# Reading an antibody interface on a DUF2917 protein

How does an antibody grip a surface where greasy side chains sit among charges of both signs? It must cover the nonpolar parts while offering partners to the polar groups it takes away from water. This is the problem posed by a patch of strands and loops on a DUF2917 domain-containing protein from Duganella.

Target sequence: MKPQLISVQQGQAEYRLSENHPLRIAHAAGRRIECLDGTAWITAYNEKTDFVLRRGQSFEVPNDGLMLIEAVGASMVRVRLPAARPSRFRRAVGFLLRN

Starting antibody Fv: VH: QVQLVQSGAEVKKPGASVKVSCKGSGYDFEDFYMHWVRQAPGQRLEWIGEILPEDGDTKYNQKFKGRVTLTVDISASTAYMELSSLRSEDTAVYYCARARRGRSSPLGIWGQGTLVTVSS VL: DVVMTQSPLSLPVTPGEPASISCRSSQSLVHSNGKTYLNWYLQKPGQSPQLLIYGASNRHSGVPDRFSGSGSGTDFTLKISRVEAEDVGVYYCMQTNHTPYTFGQGTKVEIK

Predicted complex (target, then binder):
Amino acid sequence: MKPQLISVQQGQAEYRLSENHPLRIAHAAGRRIECLDGTAWITAYNEKTDFVLRRGQSFEVPNDGLMLIEAVGASMVRVRLPAARPSRFRRAVGFLLRN
Amino acid sequence: QVQLVQSGAEVKKPGASVKVSCKGSGYDFEDFYMHWVRQAPGQRLEWIGEILPEDGDTKYNQKFKGRVTLTVDISASTAYMELSSLRSEDTAVYYCARARRGRSSPLGIWGQGTLVTVSS
Amino acid sequence: DVVMTQSPLSLPVTPGEPASISCRSSQSLVHSNGKTYLNWYLQKPGQSPQLLIYGASNRHSGVPDRFSGSGSGTDFTLKISRVEAEDVGVYYCMQTNHTPYTFGQGTKVEIK
């Protein structure tokens, strides 16, 4: 079964995932992936290791390349905007304020 | 249900080539590695190589030095292994096997195997 | 190439008893990312290989918990806590840390 969009709220979307049909995400650096149920296997572009999320665990997307999220069995995940963090916000603002 | 269905048995003479097919179903073919492994009678399993269908990227066991070519036809969800300049020691069962994308993911789904017999 | 050596090569077992299979590699199977790239497969008579254990100790989906894997570095063990008739076949360890990927010789498990 292809990934099923279950809900869309302000700044986030929730998907039901099954094995063998990865959710494909690109251009998502800084977004957070949260495993809501089951287990999610994540492969991100240019990363040397895979990430396996169990229920309650989350993963910050490290770059804008192609990322795949596949269920181990079945899973539900939330894709949301990154939590506000001083260092990321400060870097973006500092960059824009140059000269 | 995920399946890997391979082409039928082949009998070849030394010096010929063989092309074994592996059709995948029940999954997004382009997003998973396809590996090839063989098993000669009475011998251990031997890894031949891998291909990622999405970009055609391959890795080969050096033992097969330019005799093996792995390809895919994404529209047919089919992977191919071609082995040229066959020798009698190439007689084996050839398997395709699927792995998740990632660093060296395990071979979780296997085809039924294809017997290739090379006899003079 | 990394040489994988299994012991024993033949293992007759009585149903209900434990079994243990050793696998040794000529090089470390621990990658710089901290993961160990050692897998175990079972090839039942007349069948294709099937994955049992990956990453030295993680059971594949659907594999009974009587199967367990352990070890690190170069020495690895597969254990079956209580052998059942359906467990007969040839067991292989496989390393995927170094190209080319290589298998052990196989351990044939039979009911005696």

All structures and binding changes here come from computation, not measurement. Antibody residues carry H: or L: for the heavy or light chain, target residues have no prefix, and numbering is sequential along each chain.

## W41 and the N20 loop

Round 1 tries L:Y54F, at a framework tyrosine that grazes W41. Is predicted binding increased, decreased or unchanged?

Result: About unchanged, so the starting design remains the current lead. Phenylalanine makes no lasting target contact, and the hydroxyl seems dispensable here.

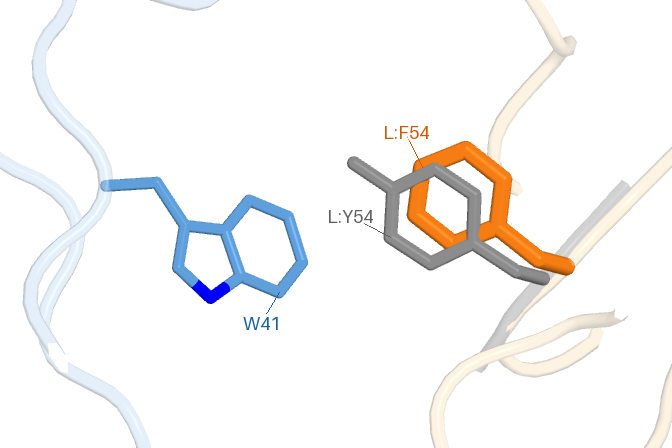
L:Y54F beside W41, with the old side chain in gray, the new one in orange and the target in blue. Only one of the repeated predictions is pictured each time, with dashes for its possible hydrogen bonds; the description keeps to bonds found in a majority of the models.

Round 2 tries H:D28N + H:R101I. H:D28 forms a salt bridge with K2, hydrogen-bonds to H21 and the N20 backbone, and rests against H21 and P22. H:R101 touches L68, bonds to T43 through its backbone and lies near the like-charged R24. Which way does predicted affinity shift?

Result: Downward. The variant cannot be placed reliably, and either mutation could be responsible.

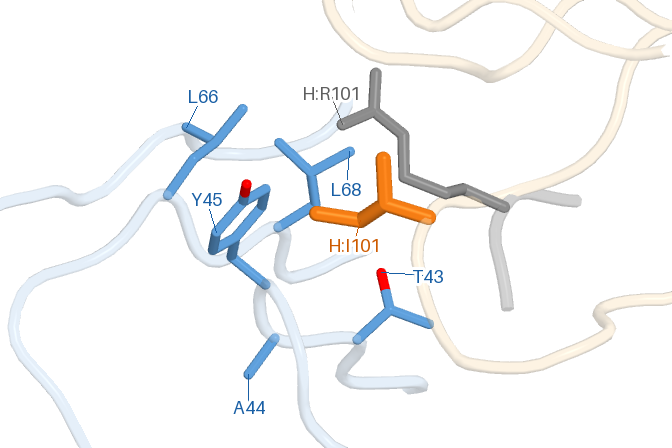
H:R101I near T43, Y45, L66 and L68.

Round 3 tries H:R100Q. This CDR-H3 arginine forms salt bridges with E19 and E70 and leans on W41. Is the variant predicted to bind more strongly?

Result: No, more weakly. Its new contacts are uncertain, but neutral glutamine cannot form salt bridges, a plausible reason for the loss.

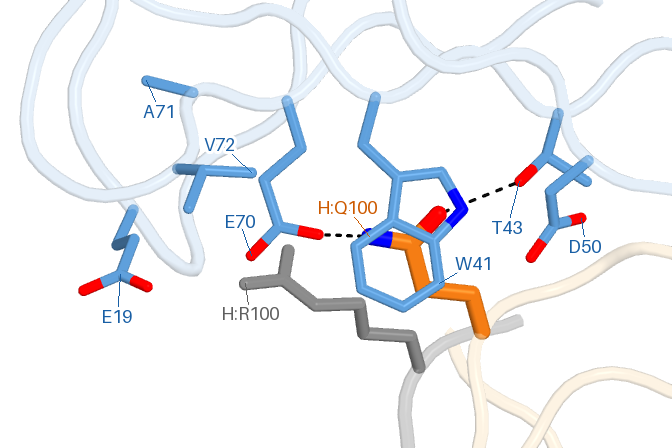
H:R100Q among E19, W41 and E70.

Round 4 tries H:D28Y, replacing the CDR-H1 aspartate that engages K2, N20, H21 and P22. How does this change modelled binding?

Result: It erodes binding. No dependable pose emerges; a bulky neutral ring probably suits this polar niche less than a small acid does.

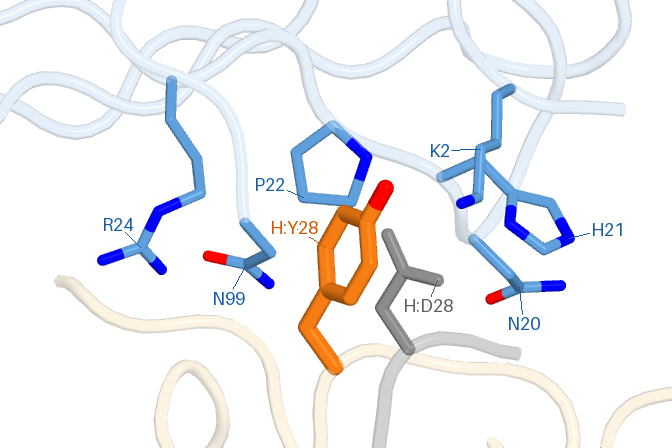
H:D28Y beside K2, N20, H21 and P22.

Round 5 tries H:F32V, where the CDR-H1 phenylalanine lies against N20, P22 and E70. Is expected binding increased, decreased or unchanged?

Result: Decreased. The geometry is unresolved, though valine is probably too short to cover the same surface.

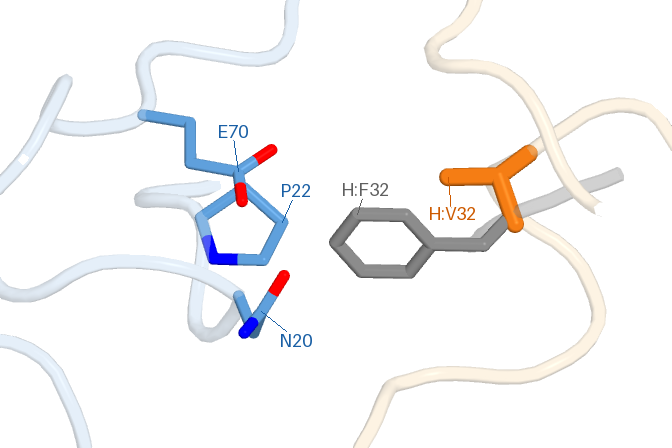
H:F32V facing N20, P22 and E70.

Round 6 tries H:F32N + L:K35S, replacing that same ring and a CDR-L1 lysine that hydrogen-bonds to T49 and the D50 backbone. In which direction does computed affinity move?

Result: Steeply downward, with no trustworthy pose. Lost packing and lost hydrogen bonds may both contribute, but their shares cannot be separated.

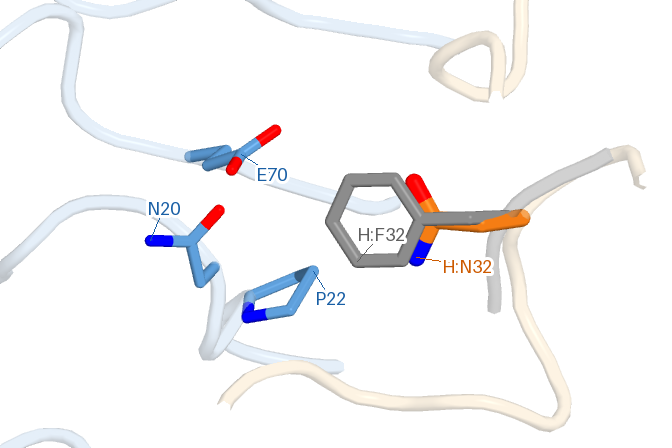
H:F32N near N20, P22 and E70, with the variant overlaid on the current lead's pose.

Round 7 tries H:R98Y, at a CDR-H3 arginine that hydrogen-bonds to N20. Should we expect a stronger binder?

Result: No, it is predicted to be weaker. Where the tyrosine settles is unclear; its rigid ring may be unable to reproduce arginine's bond.

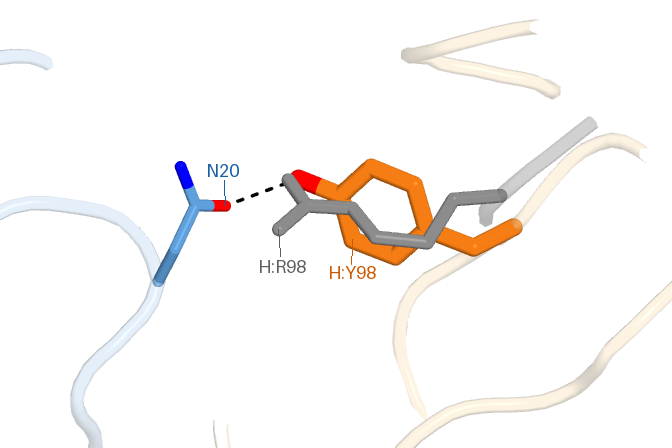
H:R98Y next to N20.

Round 8 tries H:F32Q + H:R98H. Both original residues touch N20, and the ring also meets P22 and E70. What happens to predicted binding?

Result: It weakens. The model offers no firm arrangement, so disruption around N20 is only an inference, and neither mutation can be singled out.

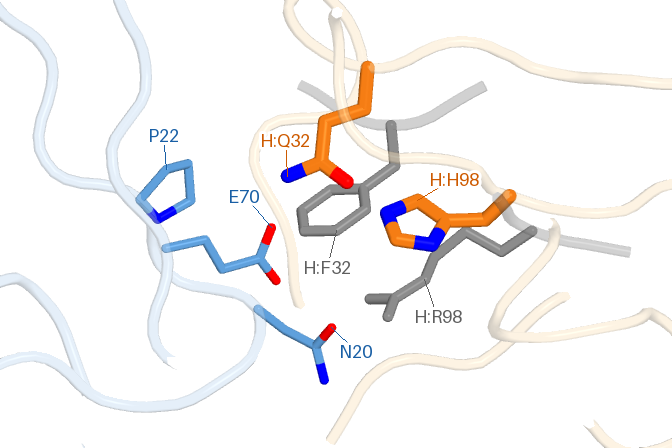
H:F32Q + H:R98H around N20, P22 and E70.

Round 9 tries H:G26P + H:Y27E in CDR-H1. The glycine backbone bonds to H21, while the tyrosine rests on N20. Is modelled binding increased, decreased or unchanged?

Result: Decreased, and the starting design is still the current lead. The new contacts cannot be read with confidence. Proline might strain the loop, or glutamate might forfeit the ring's packing.

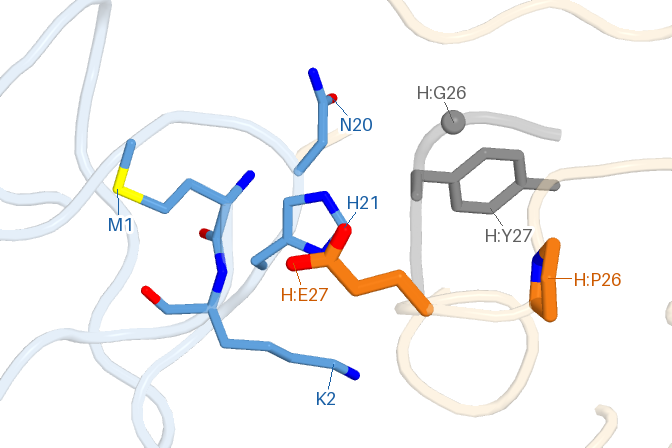
H:G26P + H:Y27E near K2, N20 and H21, superimposed on the current lead's pose.

## CDR-H3 over the strands

Round 10 tries H:G102F, at a glycine that only brushes T43 and D50. Which way does predicted affinity go?

Result: Neither way to speak of, and the mutation is set aside. The ring meets W41 and D50, and L:K35 gains a salt bridge with D50. These additions do not explain the flat outcome.

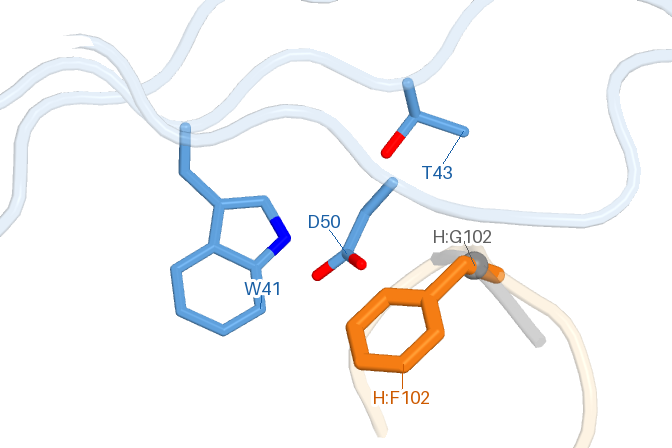
H:G102F beside W41, T43 and D50.

Round 11 tries H:R101Y, replacing the arginine that contacts T43 and L68 and sits close to the positive R24. Is this variant a stronger binder in the model?

Result: No, it is predicted to bind about as well, and is not kept. Tyrosine spreads over T43, A44, Y45, L66 and L68, and H:S104 and L:H31 reach K48. However, H:R100 loses its salt bridge with E19 and light-chain hydrogen bonds rearrange, so gains and losses may cancel.

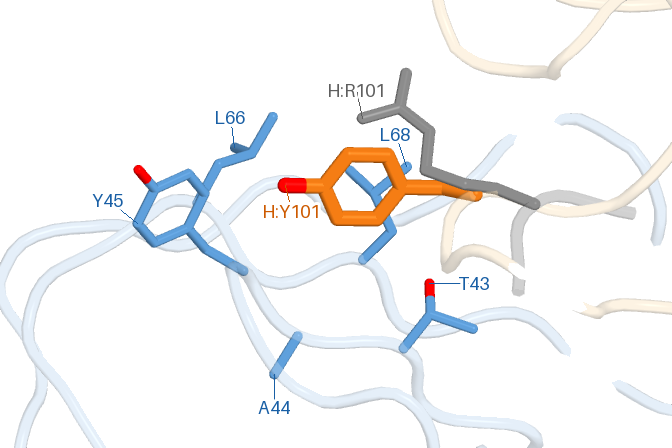
H:R101Y against T43, A44, Y45, L66 and L68.

## CDR-H1 beside P22

Round 12 tries H:F32Y, adding a hydroxyl to the ring that lies on N20, P22 and E70. How does computed binding respond?

Result: The mutation boosts it, and this variant becomes the current lead. Tyrosine keeps the packing and adds hydrogen bonds to E70 and the N20 backbone. The ring probably supplies the fit while the hydroxyl satisfies its polar neighbours.

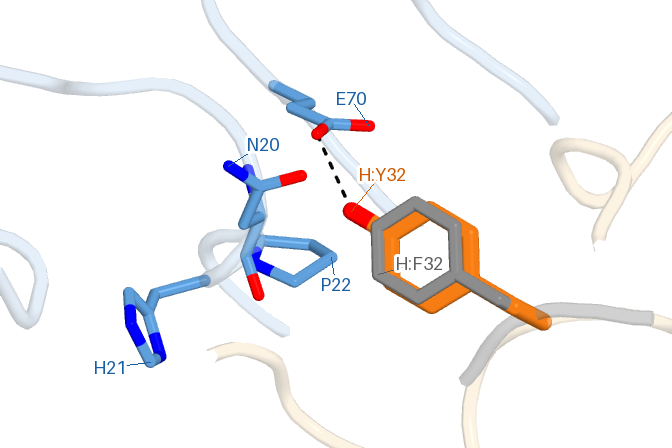
H:F32Y with N20, H21, P22 and E70.

Round 13 tries H:D31E. The aspartate pairs with R24 and sits against P22 and L68. Is predicted binding increased, decreased or unchanged?

Result: Decreased. Glutamate retains the salt bridge and the P22 contact, but leans on R24 in place of L68. The charge is the same, so the extra length likely spoils the fit.

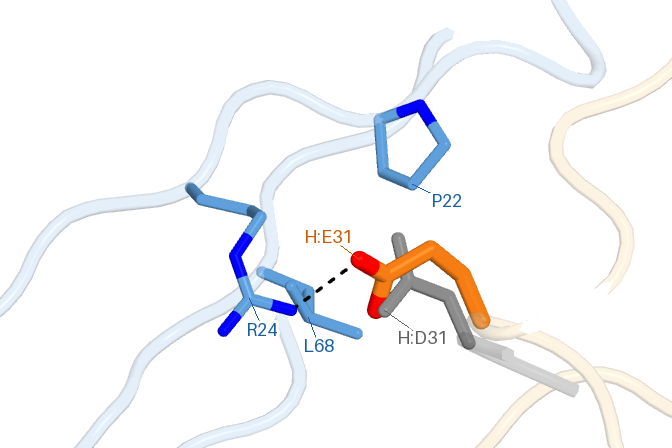
H:D31E among P22, R24 and L68.

## The K48 loop and neighbouring strands

Round 14 tries H:R101Y + H:R103G in CDR-H3. In the current lead, H:R101 touches L68 near R24, while H:R103 lies against K48 and bonds to D50 through its backbone. In which direction does expected affinity shift?

Result: Upward, and both mutations join the current lead. H:Y101 covers T43, A44, Y45, L66 and L68, and H:G103 bonds backbone to backbone with E47. H:S104 and L:Y37 gain contacts with K48, while L:N33 loses its bond there.

Glycine may let the loop settle around the tyrosine, and shedding positive charge may help near R24 and K48. H:R101Y alone makes little difference in the starting design, but H:R103G is never tried alone, so the credit belongs to the pair.

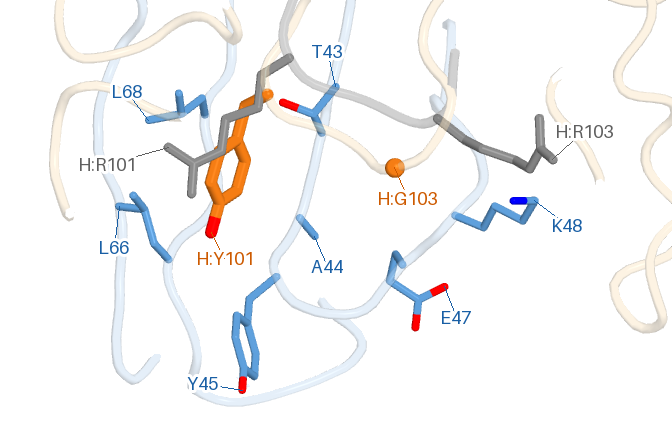
H:R101Y + H:R103G near T43, Y45, E47, K48 and L68.

Round 15 tries H:S105Y, at a CDR-H3 serine that hydrogen-bonds to D50. Is the variant predicted to be a stronger binder?

Result: No, a weaker one. Tyrosine gives up the D50 bond and merely skims K48, although H:Y101 gains a backbone bond to T43. A short side chain apparently places its hydroxyl better.

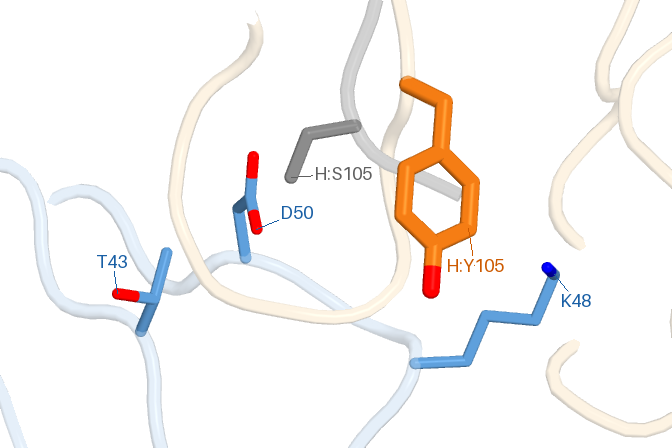
H:S105Y near T43, K48 and D50.

Round 16 tries L:Y37L. This CDR-L1 tyrosine presses on K48 and hydrogen-bonds to its backbone. What does the mutation do to modelled binding?

Result: It boosts binding greatly and enters the current lead. Leucine nestles against K48 and T49. H:G103 and H:S104 now bond backbone to backbone with K48, replacing an earlier H:S104 bond, and H:R100 packs against E70. The smaller side chain may free the K48 backbone to pair with CDR-H3.

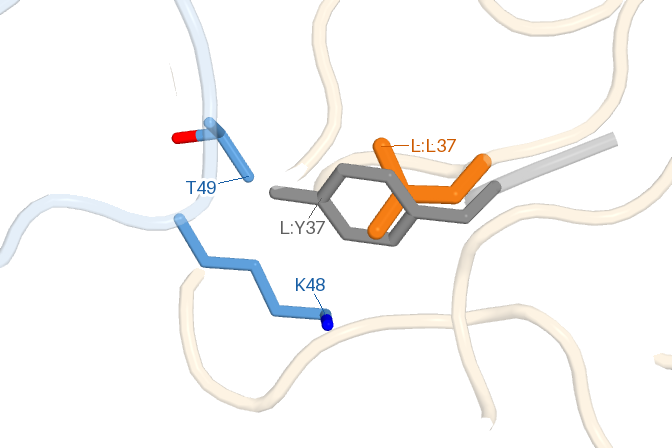
L:Y37L beside K48 and T49.

Round 17 tries L:Y54L, at the framework tyrosine that now rests against W41. Is predicted binding increased, decreased or unchanged?

Result: Sharply decreased. Leucine still touches W41, but the backbone bond between H:G103 and K48 disappears. Since phenylalanine is tolerated in round 1, an aromatic ring may be what matters, although that comparison comes from a different lead.

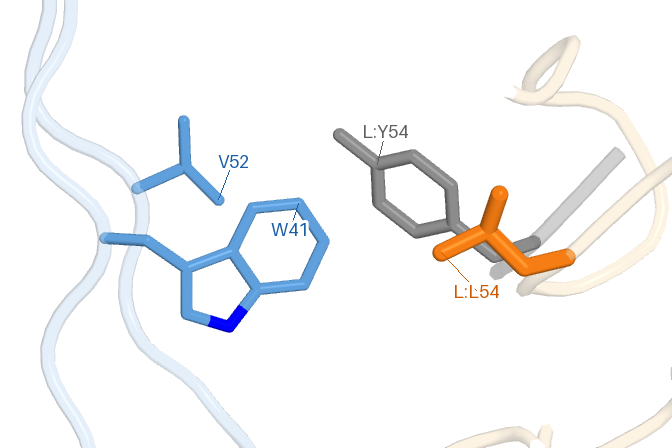
L:Y54L next to W41 and V52.

## The whole interface

The best design is the round 16 variant, carrying H:F32Y + H:R101Y + H:R103G + L:Y37L. It has a confidently modelled interface and is predicted to bind far better than the start.

Its sequence: VH: QVQLVQSGAEVKKPGASVKVSCKGSGYDFEDYYMHWVRQAPGQRLEWIGEILPEDGDTKYNQKFKGRVTLTVDISASTAYMELSSLRSEDTAVYYCARARYGGSSPLGIWGQGTLVTVSS VL: DVVMTQSPLSLPVTPGEPASISCRSSQSLVHSNGKTLLNWYLQKPGQSPQLLIYGASNRHSGVPDRFSGSGSGTDFTLKISRVEAEDVGVYYCMQTNHTPYTFGQGTKVEIK

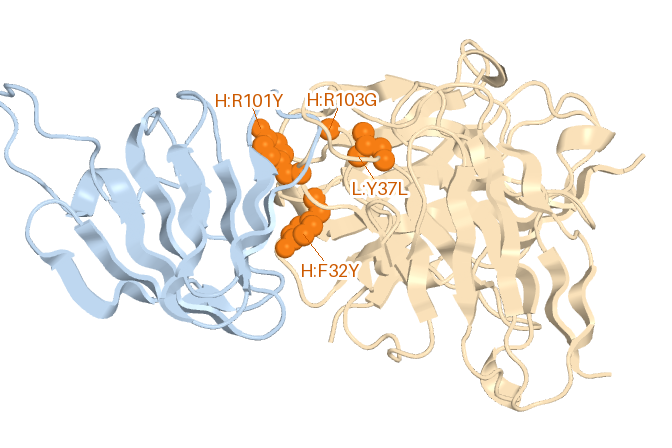
The final complex, with the target in pale blue, the antibody in pale orange and the side chains that differ from the start as orange spheres.

Around N20, P22 and E70, the predictions favor a ring with a hydrogen-bonding tip at H:32, short acids at H:28 and H:31, and arginines at H:98 and H:100. H:D31 pairs with R24, and H:R100 with E70.

Over the patch from T43 to Y45, L66 and L68, they favor tyrosine at H:101 together with glycine at H:103. The K48 loop appears best served by backbone pairing with CDR-H3, a compact nonpolar leucine at L:37, and a small serine at H:105 for D50. Beside W41, they favor an aromatic ring at L:54.

They argue against removing the rings at H:32 or L:54, neutralizing H:100, lengthening the acid at H:31, or putting tyrosine at H:28, H:98 or H:105. Added contact alone, as at H:102, is no guarantee of better predicted binding.